Our target is a DUF86 domain-containing protein from Cytophagales: MYNTKNLSYICTMLECIEKIFIYSSNFDNVEDFIWANDQQNYNASWGLLLAIGEESKRLDIALKNEYPQIPWRNIAGMRNFLAHDYRGIDYDLVYEVINNNLPNLKEVLIEMVSKVDYDQSLLRDALDSPYYRHIQYLRNKLHD

Our starting binder is a nanobody, numbered sequentially along its chain: EVQLVESGGGLVQAGGSLRLSCVASGIDFKGAYLAWYRQPPGNERDWVATIVGKHPTYADSVKGRFTVSRDNAKNTLYLQMNSLEPEDTATYYCWDTNTDIWGQGTLVTVSS

In silico complex, binder last:
């Protein structure tokens, strides 16, 4: 079982993923997503992608090593991974990451919760917080 | 006013299939964060599946057997349940995370 501190990193990454899915959900193509609402959807999603990358660096390396199918290096280096040199951010790659990579990461993160040693009250208190409103499905991990 | 109305429940033999529907009104359905929960007799509600846009997620107990989907034109959330087991017996609810509104539920009974 991995240290309790990993729980907050996992929950934060999951909430970020769910918000990105919400902000990107009304678009059929990358162009519409990127330019909608004066780029508010894109800018918010970009910030959340960077936050996922930073948070992933805090996870215990041994825990990440159990899931080698996840490209942890690219996630941790999200800014460099998504940027082209002189052309800036690759919008097609951002959209691909959201639609094709984040779903797999989400499933792994949900599984990781079961591998962390935490007091049941800690997870319950986190889920009662408005900060984690989009990850309520984790209540299934509470066994009392 | 926001309303969620589930339907499609019933009695089915183990190994059978059912398709549940949840018709939503009074919400922005395309942007909604929607989920299926179930309450087995004498137990608490358990999460079954969530769909955000086109991104479904499933509880381990139903993976590979259940499929969540949505039809934005009909403001309807679906749950296709295959290979039903007696342990799937429950009242099934749909839930809108953004409004914190629940439907009235539809009963599914799976007999052995």

Every structure and binding outcome we discuss comes from prediction, and none has been measured.

## Round 1: Three aromatic side chains

We begin with G31->Y in the binder's CDR1 loop, plus V52->W and H55->F in CDR2, a set predicted to reduce affinity. In the parent, meaning our best design so far, the G31 backbone hydrogen-bonds to target N26. V52 rests against target F21 and I22, while H55 touches that same F21 and hydrogen-bonds to target N99. The variant has no reliable pose. Added bulk may crowd the target helix, but we cannot blame any one substitution.

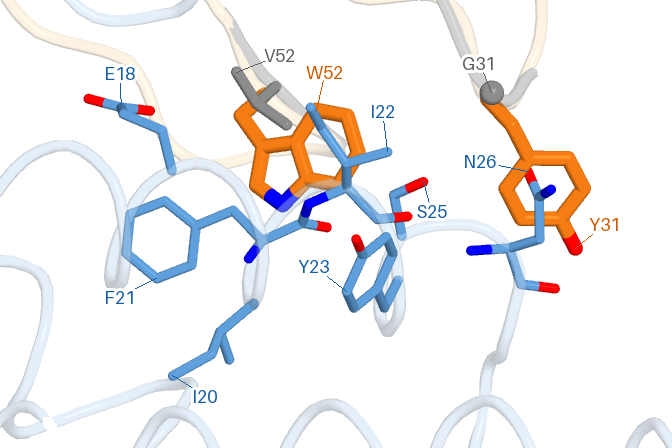
V52->W and G31->Y laid onto the parent's pose near target F21, I22 and N26, with old side chains gray, new ones orange and target residues blue. Only one of the repeated predictions is pictured each time, with dashes for its possible hydrogen bonds; the description keeps to bonds found in a majority of the models.

## Round 2: Arginine at 59

A59->R, in CDR2, is expected to leave the binder holding the target far less tightly. The alanine only grazes target N140, and with a long, positive arginine there the complex cannot be placed with confidence. So faint a contact does not explain so large a loss.

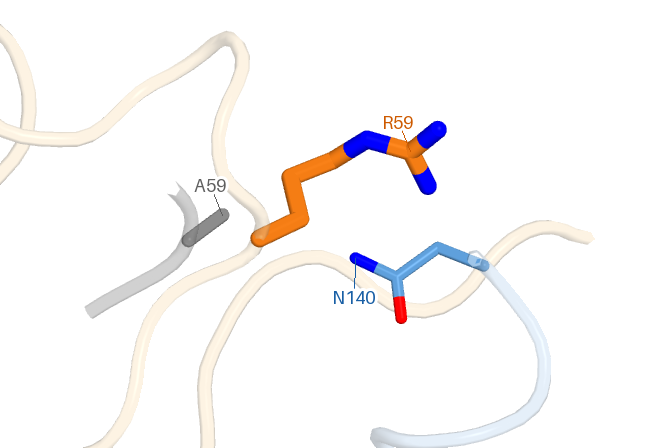
A59->R beside target N140.

## Round 3: Two amides and an isoleucine

With G31->Q, Y33->N and V52->I, predicted affinity falls sharply. Look at the parent's Y33, in CDR1: it lies against target E18, I22 and H134, and hydrogen-bonds to both that glutamate and the histidine's backbone. Asparagine is probably too short to do the same work, although we have two other substitutions and no dependable pose to inspect.

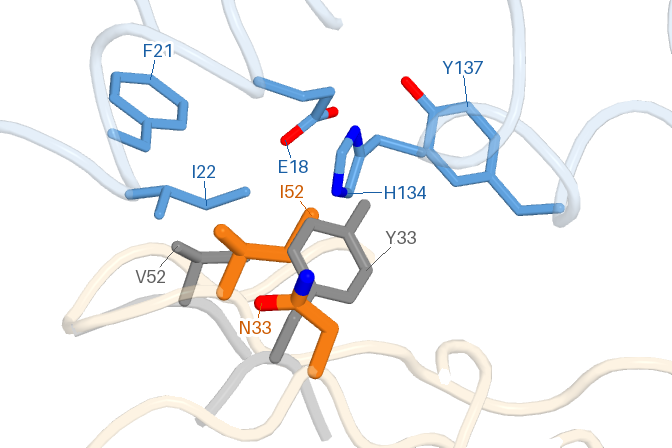
Y33->N and V52->I with target E18, F21, I22 and H134.

## Round 4: Positions 30, 33 and 53

Next come K30->M, Y33->E and G53->A, and the computed verdict is a large loss of affinity. Binder K30 and G53 only brush the target around S25. Glutamate at 33 removes the ring and may bring a negative charge up to target E18. That repulsion is an inference, since no convincing complex emerges.

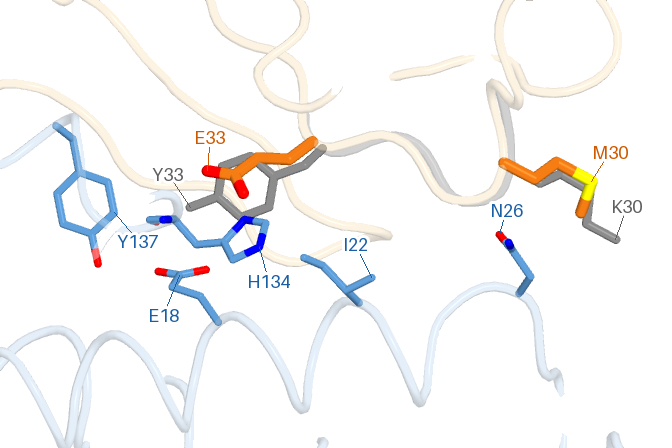
Y33->E and K30->M with target E18, I22, N26 and H134.

## Round 5: Along CDR2

Together, T50->I, T57->S and A59->S leave a binder predicted to hold on much more weakly. The parent's T50 and A59 make only glancing contacts, with target Y137 and N140, whereas T57 leans on target K106 and hydrogen-bonds to it. Serine at 57 keeps the hydroxyl but loses a methyl, and isoleucine at 50 gives up a hydroxyl. Without a trustworthy pose, we cannot tell which change matters.

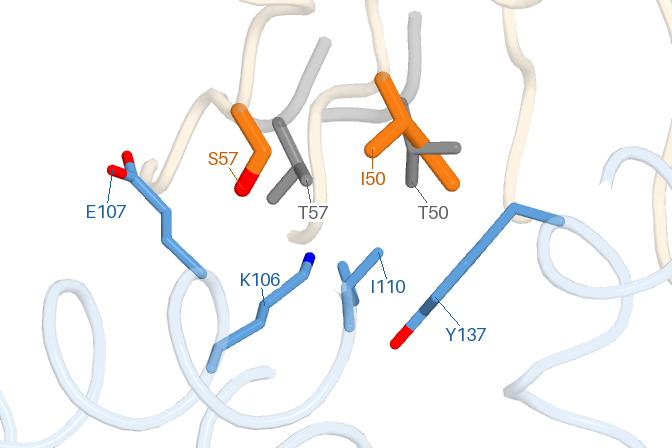
T57->S and T50->I near target K106 and Y137.

## Round 6: Aspartate at 57

With T57->D alone, modelled affinity falls. You might expect an aspartate to turn the hydrogen bond with target K106 into a salt bridge, but the variant finds no well-defined pose. The target also has acidic residues nearby, E18 and E107, so the value of a negative charge may depend on exactly where it sits.

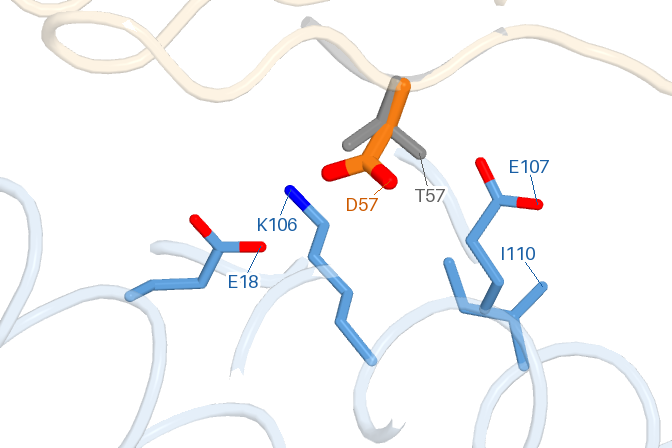
T57->D laid onto the parent's pose, with target E18, K106 and E107.

## Round 7: Leucine at 31

The prediction for G31->L is reduced affinity. The parent's glycine reaches target N26 through its backbone, while the leucine variant's placement is uncertain. Perhaps a purely hydrophobic side chain has little to offer this polar edge of the site. Our parent is still the starting design.

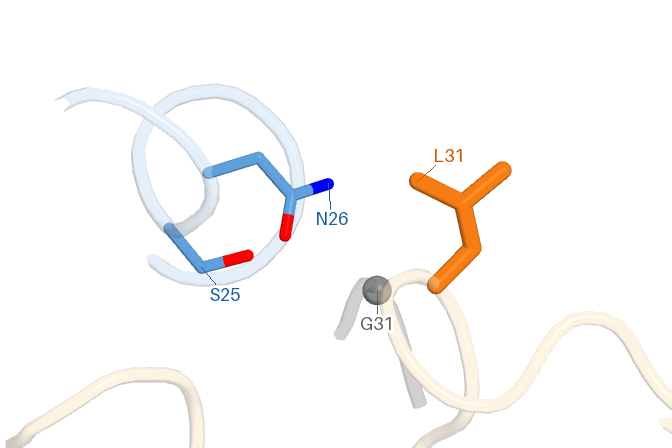
G31->L beside target S25 and N26.

## Round 8: Positions 30, 33 and 55

K30->S, Y33->E and H55->A are expected to loosen binding greatly. Two rings disappear together, the tyrosine against target E18, I22 and H134 and the histidine against target F21. No credible pose remains. Lost packing and an acid near target E18 are both plausible causes, which this round cannot separate.

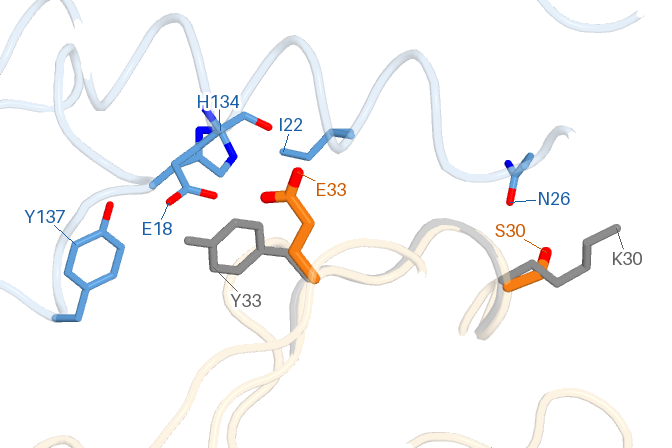
Y33->E and K30->S laid onto the parent's pose, near target E18, I22, N26 and H134.

## Round 9: Positions 33, 57 and 59

With Y33->S, T57->D and A59->R, predicted affinity rises, and this becomes our parent. The pose shifts. The small S33 keeps only the tyrosine's contact with target I22. D57 now forms a salt bridge with target K106 and lies against target Y137, despite sitting near the like charge of target E18. R59 just skims target N140.

The binder's framework gains contacts too: Y37 hydrogen-bonds to target Q136, and W47 settles against that same residue. The backbone hydrogen bond to target N140 passes from binder W47 to Y58, while H55 loses its packing with target F21 and its bond to target N99.

Notice that T57->D and A59->R each lower predicted affinity alone. Removing the bulky tyrosine may permit a pose that suits them, but the credit belongs to the three together.

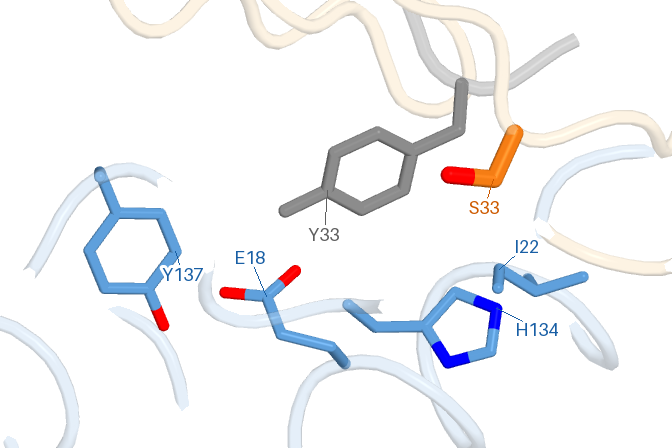
Y33->S with target E18, I22, H134 and Y137.

## Round 10: Tyrosine at 31

G31->Y, now on its own, is computed to enhance affinity, and we carry it forward. In place of glycine's backbone bond to target N26, the tyrosine rests on target I22 and hydrogen-bonds to target N37 and N41. Elsewhere, binder H55 takes over from V52 against target F21, and binder W95 and T97 gain packing with target Q136 and R133, respectively.

A ring with a polar tip seems to suit a hydrophobic patch bordered by asparagines. Round 1 includes this same substitution, but with two companions and a different parent.

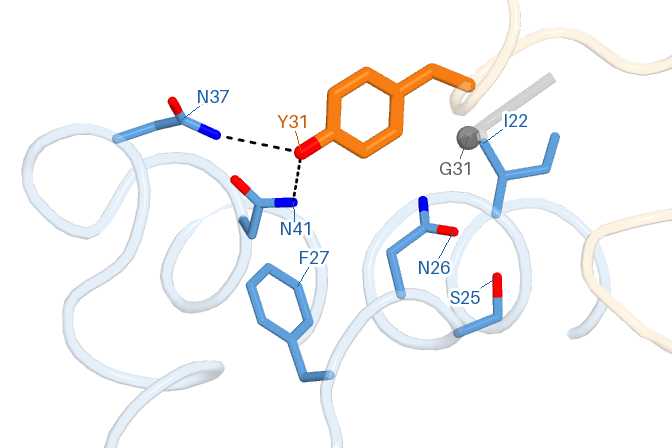
G31->Y among target I22, N26, N37 and N41.

## Round 11: Tyrosine at 97

Moving to CDR3, T97->Y is predicted to leave the binder far less tightly bound. The threonine hydrogen-bonds to target H134, and meets target R133 through packing and a backbone bond. Tyrosine keeps the contacts with that arginine and trades the histidine bond for packing against target H134 and Q136. Binder S33 also gains a bond to target H134.

But binder W95 loses its hold on target R133 and Q136, and Y31 loses its bond to target N41. The new ring may be making its contacts at the tryptophan's expense.

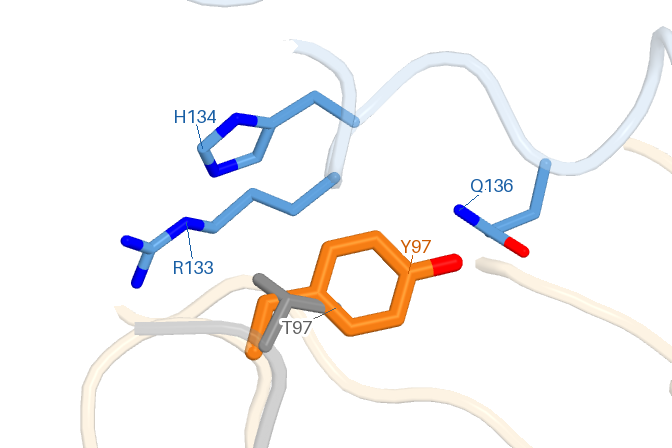
T97->Y with target R133, H134 and Q136.

## Round 12: Positions 53, 57 and 97

With G53->W, D57->T and T97->A, computed affinity drops steeply. We lose the charge that pairs with target K106 and the hydroxyl available to target H134, and we put the largest side chain where glycine scarcely meets target S25. Any of these could hurt, and the pose is too uncertain to decide among them.

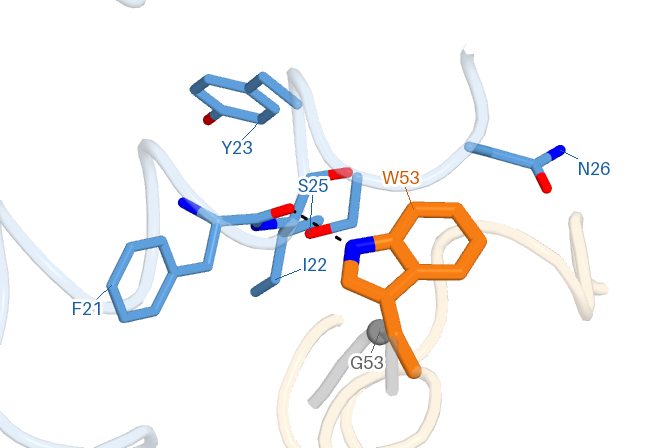
G53->W near target F21, I22, S25 and N26.

## Round 13: Asparagine at 95

For W95->N, the prediction is lower affinity. This CDR3 tryptophan spans target R133 and Q136, whereas asparagine makes no lasting contact. Binder Y37 also loses its bond to target Q136, W47 its packing with target R139, and Y31 its bond to target N41. New contacts with target F21, N26 and F27 apparently do not compensate. As in round 11, the broad ring at 95 seems to support this side of the interface.

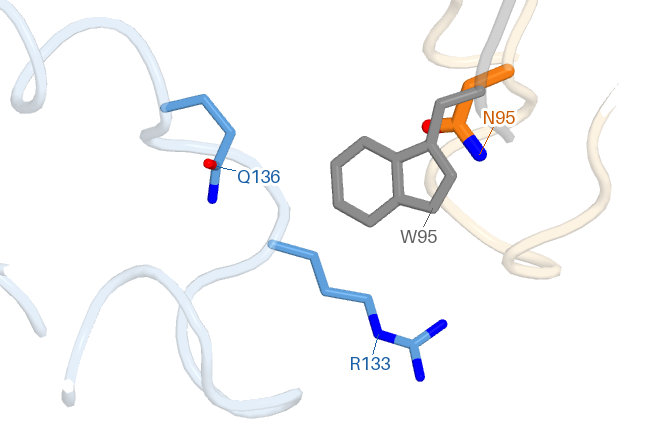
W95->N beside target R133 and Q136.

## Round 14: Positions 97 and 99

T97->V with T99->R is expected to tighten binding, and the pair gives us a new parent. Valine, about the size of threonine, nestles against target R133 and H134 without the old hydrogen bonds. R99 lightly touches target R133, where T99 has no stable contact.

Binder N98 gains a backbone bond to target R133 and loses a bond to target H134, and Y31 loses its bond to target N41. Compact hydrophobic packing at 97 is an appealing explanation, but neither substitution is tested alone.

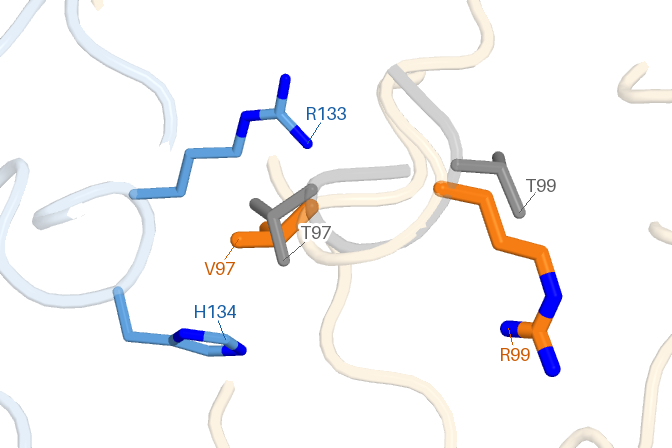
T97->V and T99->R with target R133 and H134.

## Round 15: Alanine at 59

With R59->A, predicted affinity falls a long way, so the arginine stays. Both residues only graze target N140, and the contacts do not explain the result. Compare round 2, where the opposite substitution is also very costly: the preference here evidently depends on the rest of the binder.

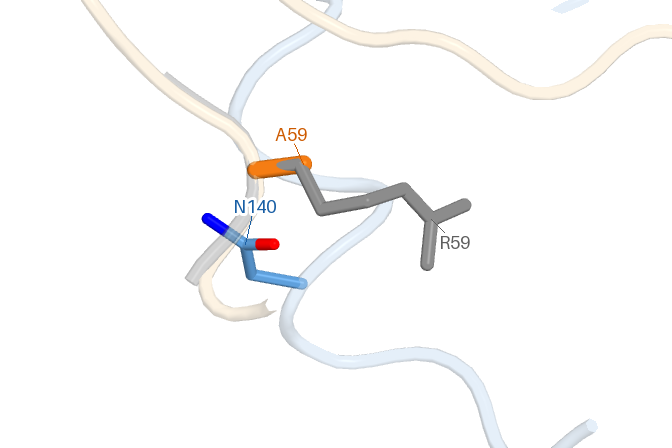
R59->A beside target N140.

## Round 16: Positions 33 and 53

S33->K with G53->N is computed to reduce affinity severely, and we keep the parent. Its S33 sits at the fringe of target I22 and H134, and its G53 at the fringe of target F21 and S25. The variant cannot be reliably placed. These positions may need to stay small in this pose, though we cannot separate their effects.

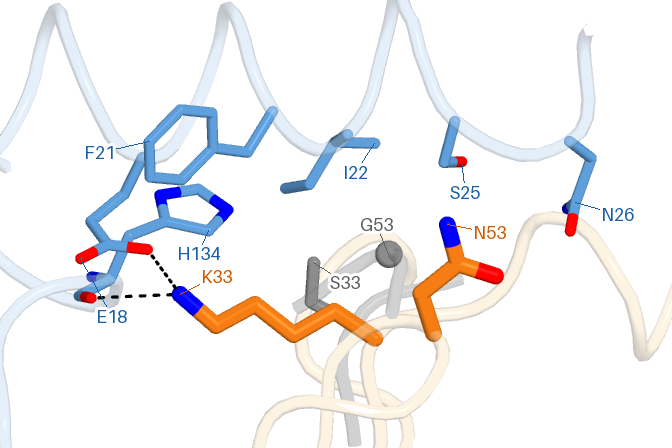
S33->K and G53->N near target E18, F21, I22, S25 and H134.

## What this target wants

Our best design is the one from round 14: EVQLVESGGGLVQAGGSLRLSCVASGIDFKYASLAWYRQPPGNERDWVATIVGKHPDYRDSVKGRFTVSRDNAKNTLYLQMNSLEPEDTATYYCWDVNRDIWGQGTLVTVSS

It carries G31->Y, Y33->S, T57->D, A59->R, T97->V and T99->R. It is predicted to bind far better than the start, with a confidently modelled interface.

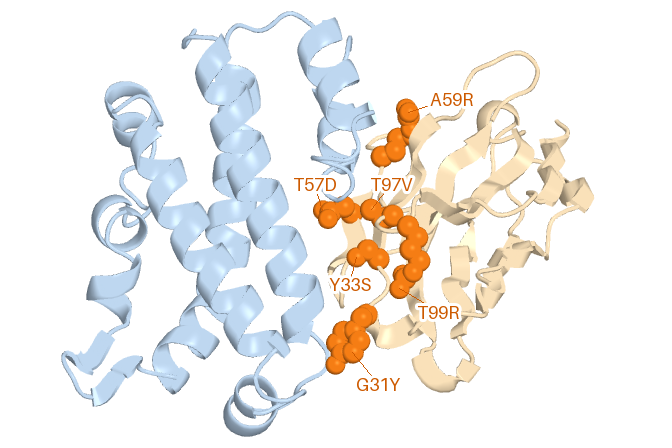
The whole final complex, with the target pale blue, the binder pale orange and side chains that differ from the start as orange spheres.

So what do the predictions favor? Around target F21 and I22, they favor rings and modest hydrophobic groups: binder Y31, V52 and H55, with the tyrosine also bonding to target N37. Opposite target K106 they favor aspartate at binder position 57, in the company of serine at 33 and arginine at 59.

Along the target stretch from R133 to N140, they favor the broad aromatic surfaces of binder W47 and W95, a hydrogen bond from Y37, and a compact residue at 97, here valine alongside R99. Binder D100 adds a salt bridge to target R133, while binder Y58 and D60 hydrogen-bond to target N140.

They discourage a large ring at binder position 97, shrinking W95, and returning R59 to alanine in this design. Every variant that enlarges G53 or puts a charge at 33 also fares badly, though always with other substitutions. Above all, judge each side chain in its setting, because a substitution predicted to weaken binding alone can belong to a combination predicted to strengthen it.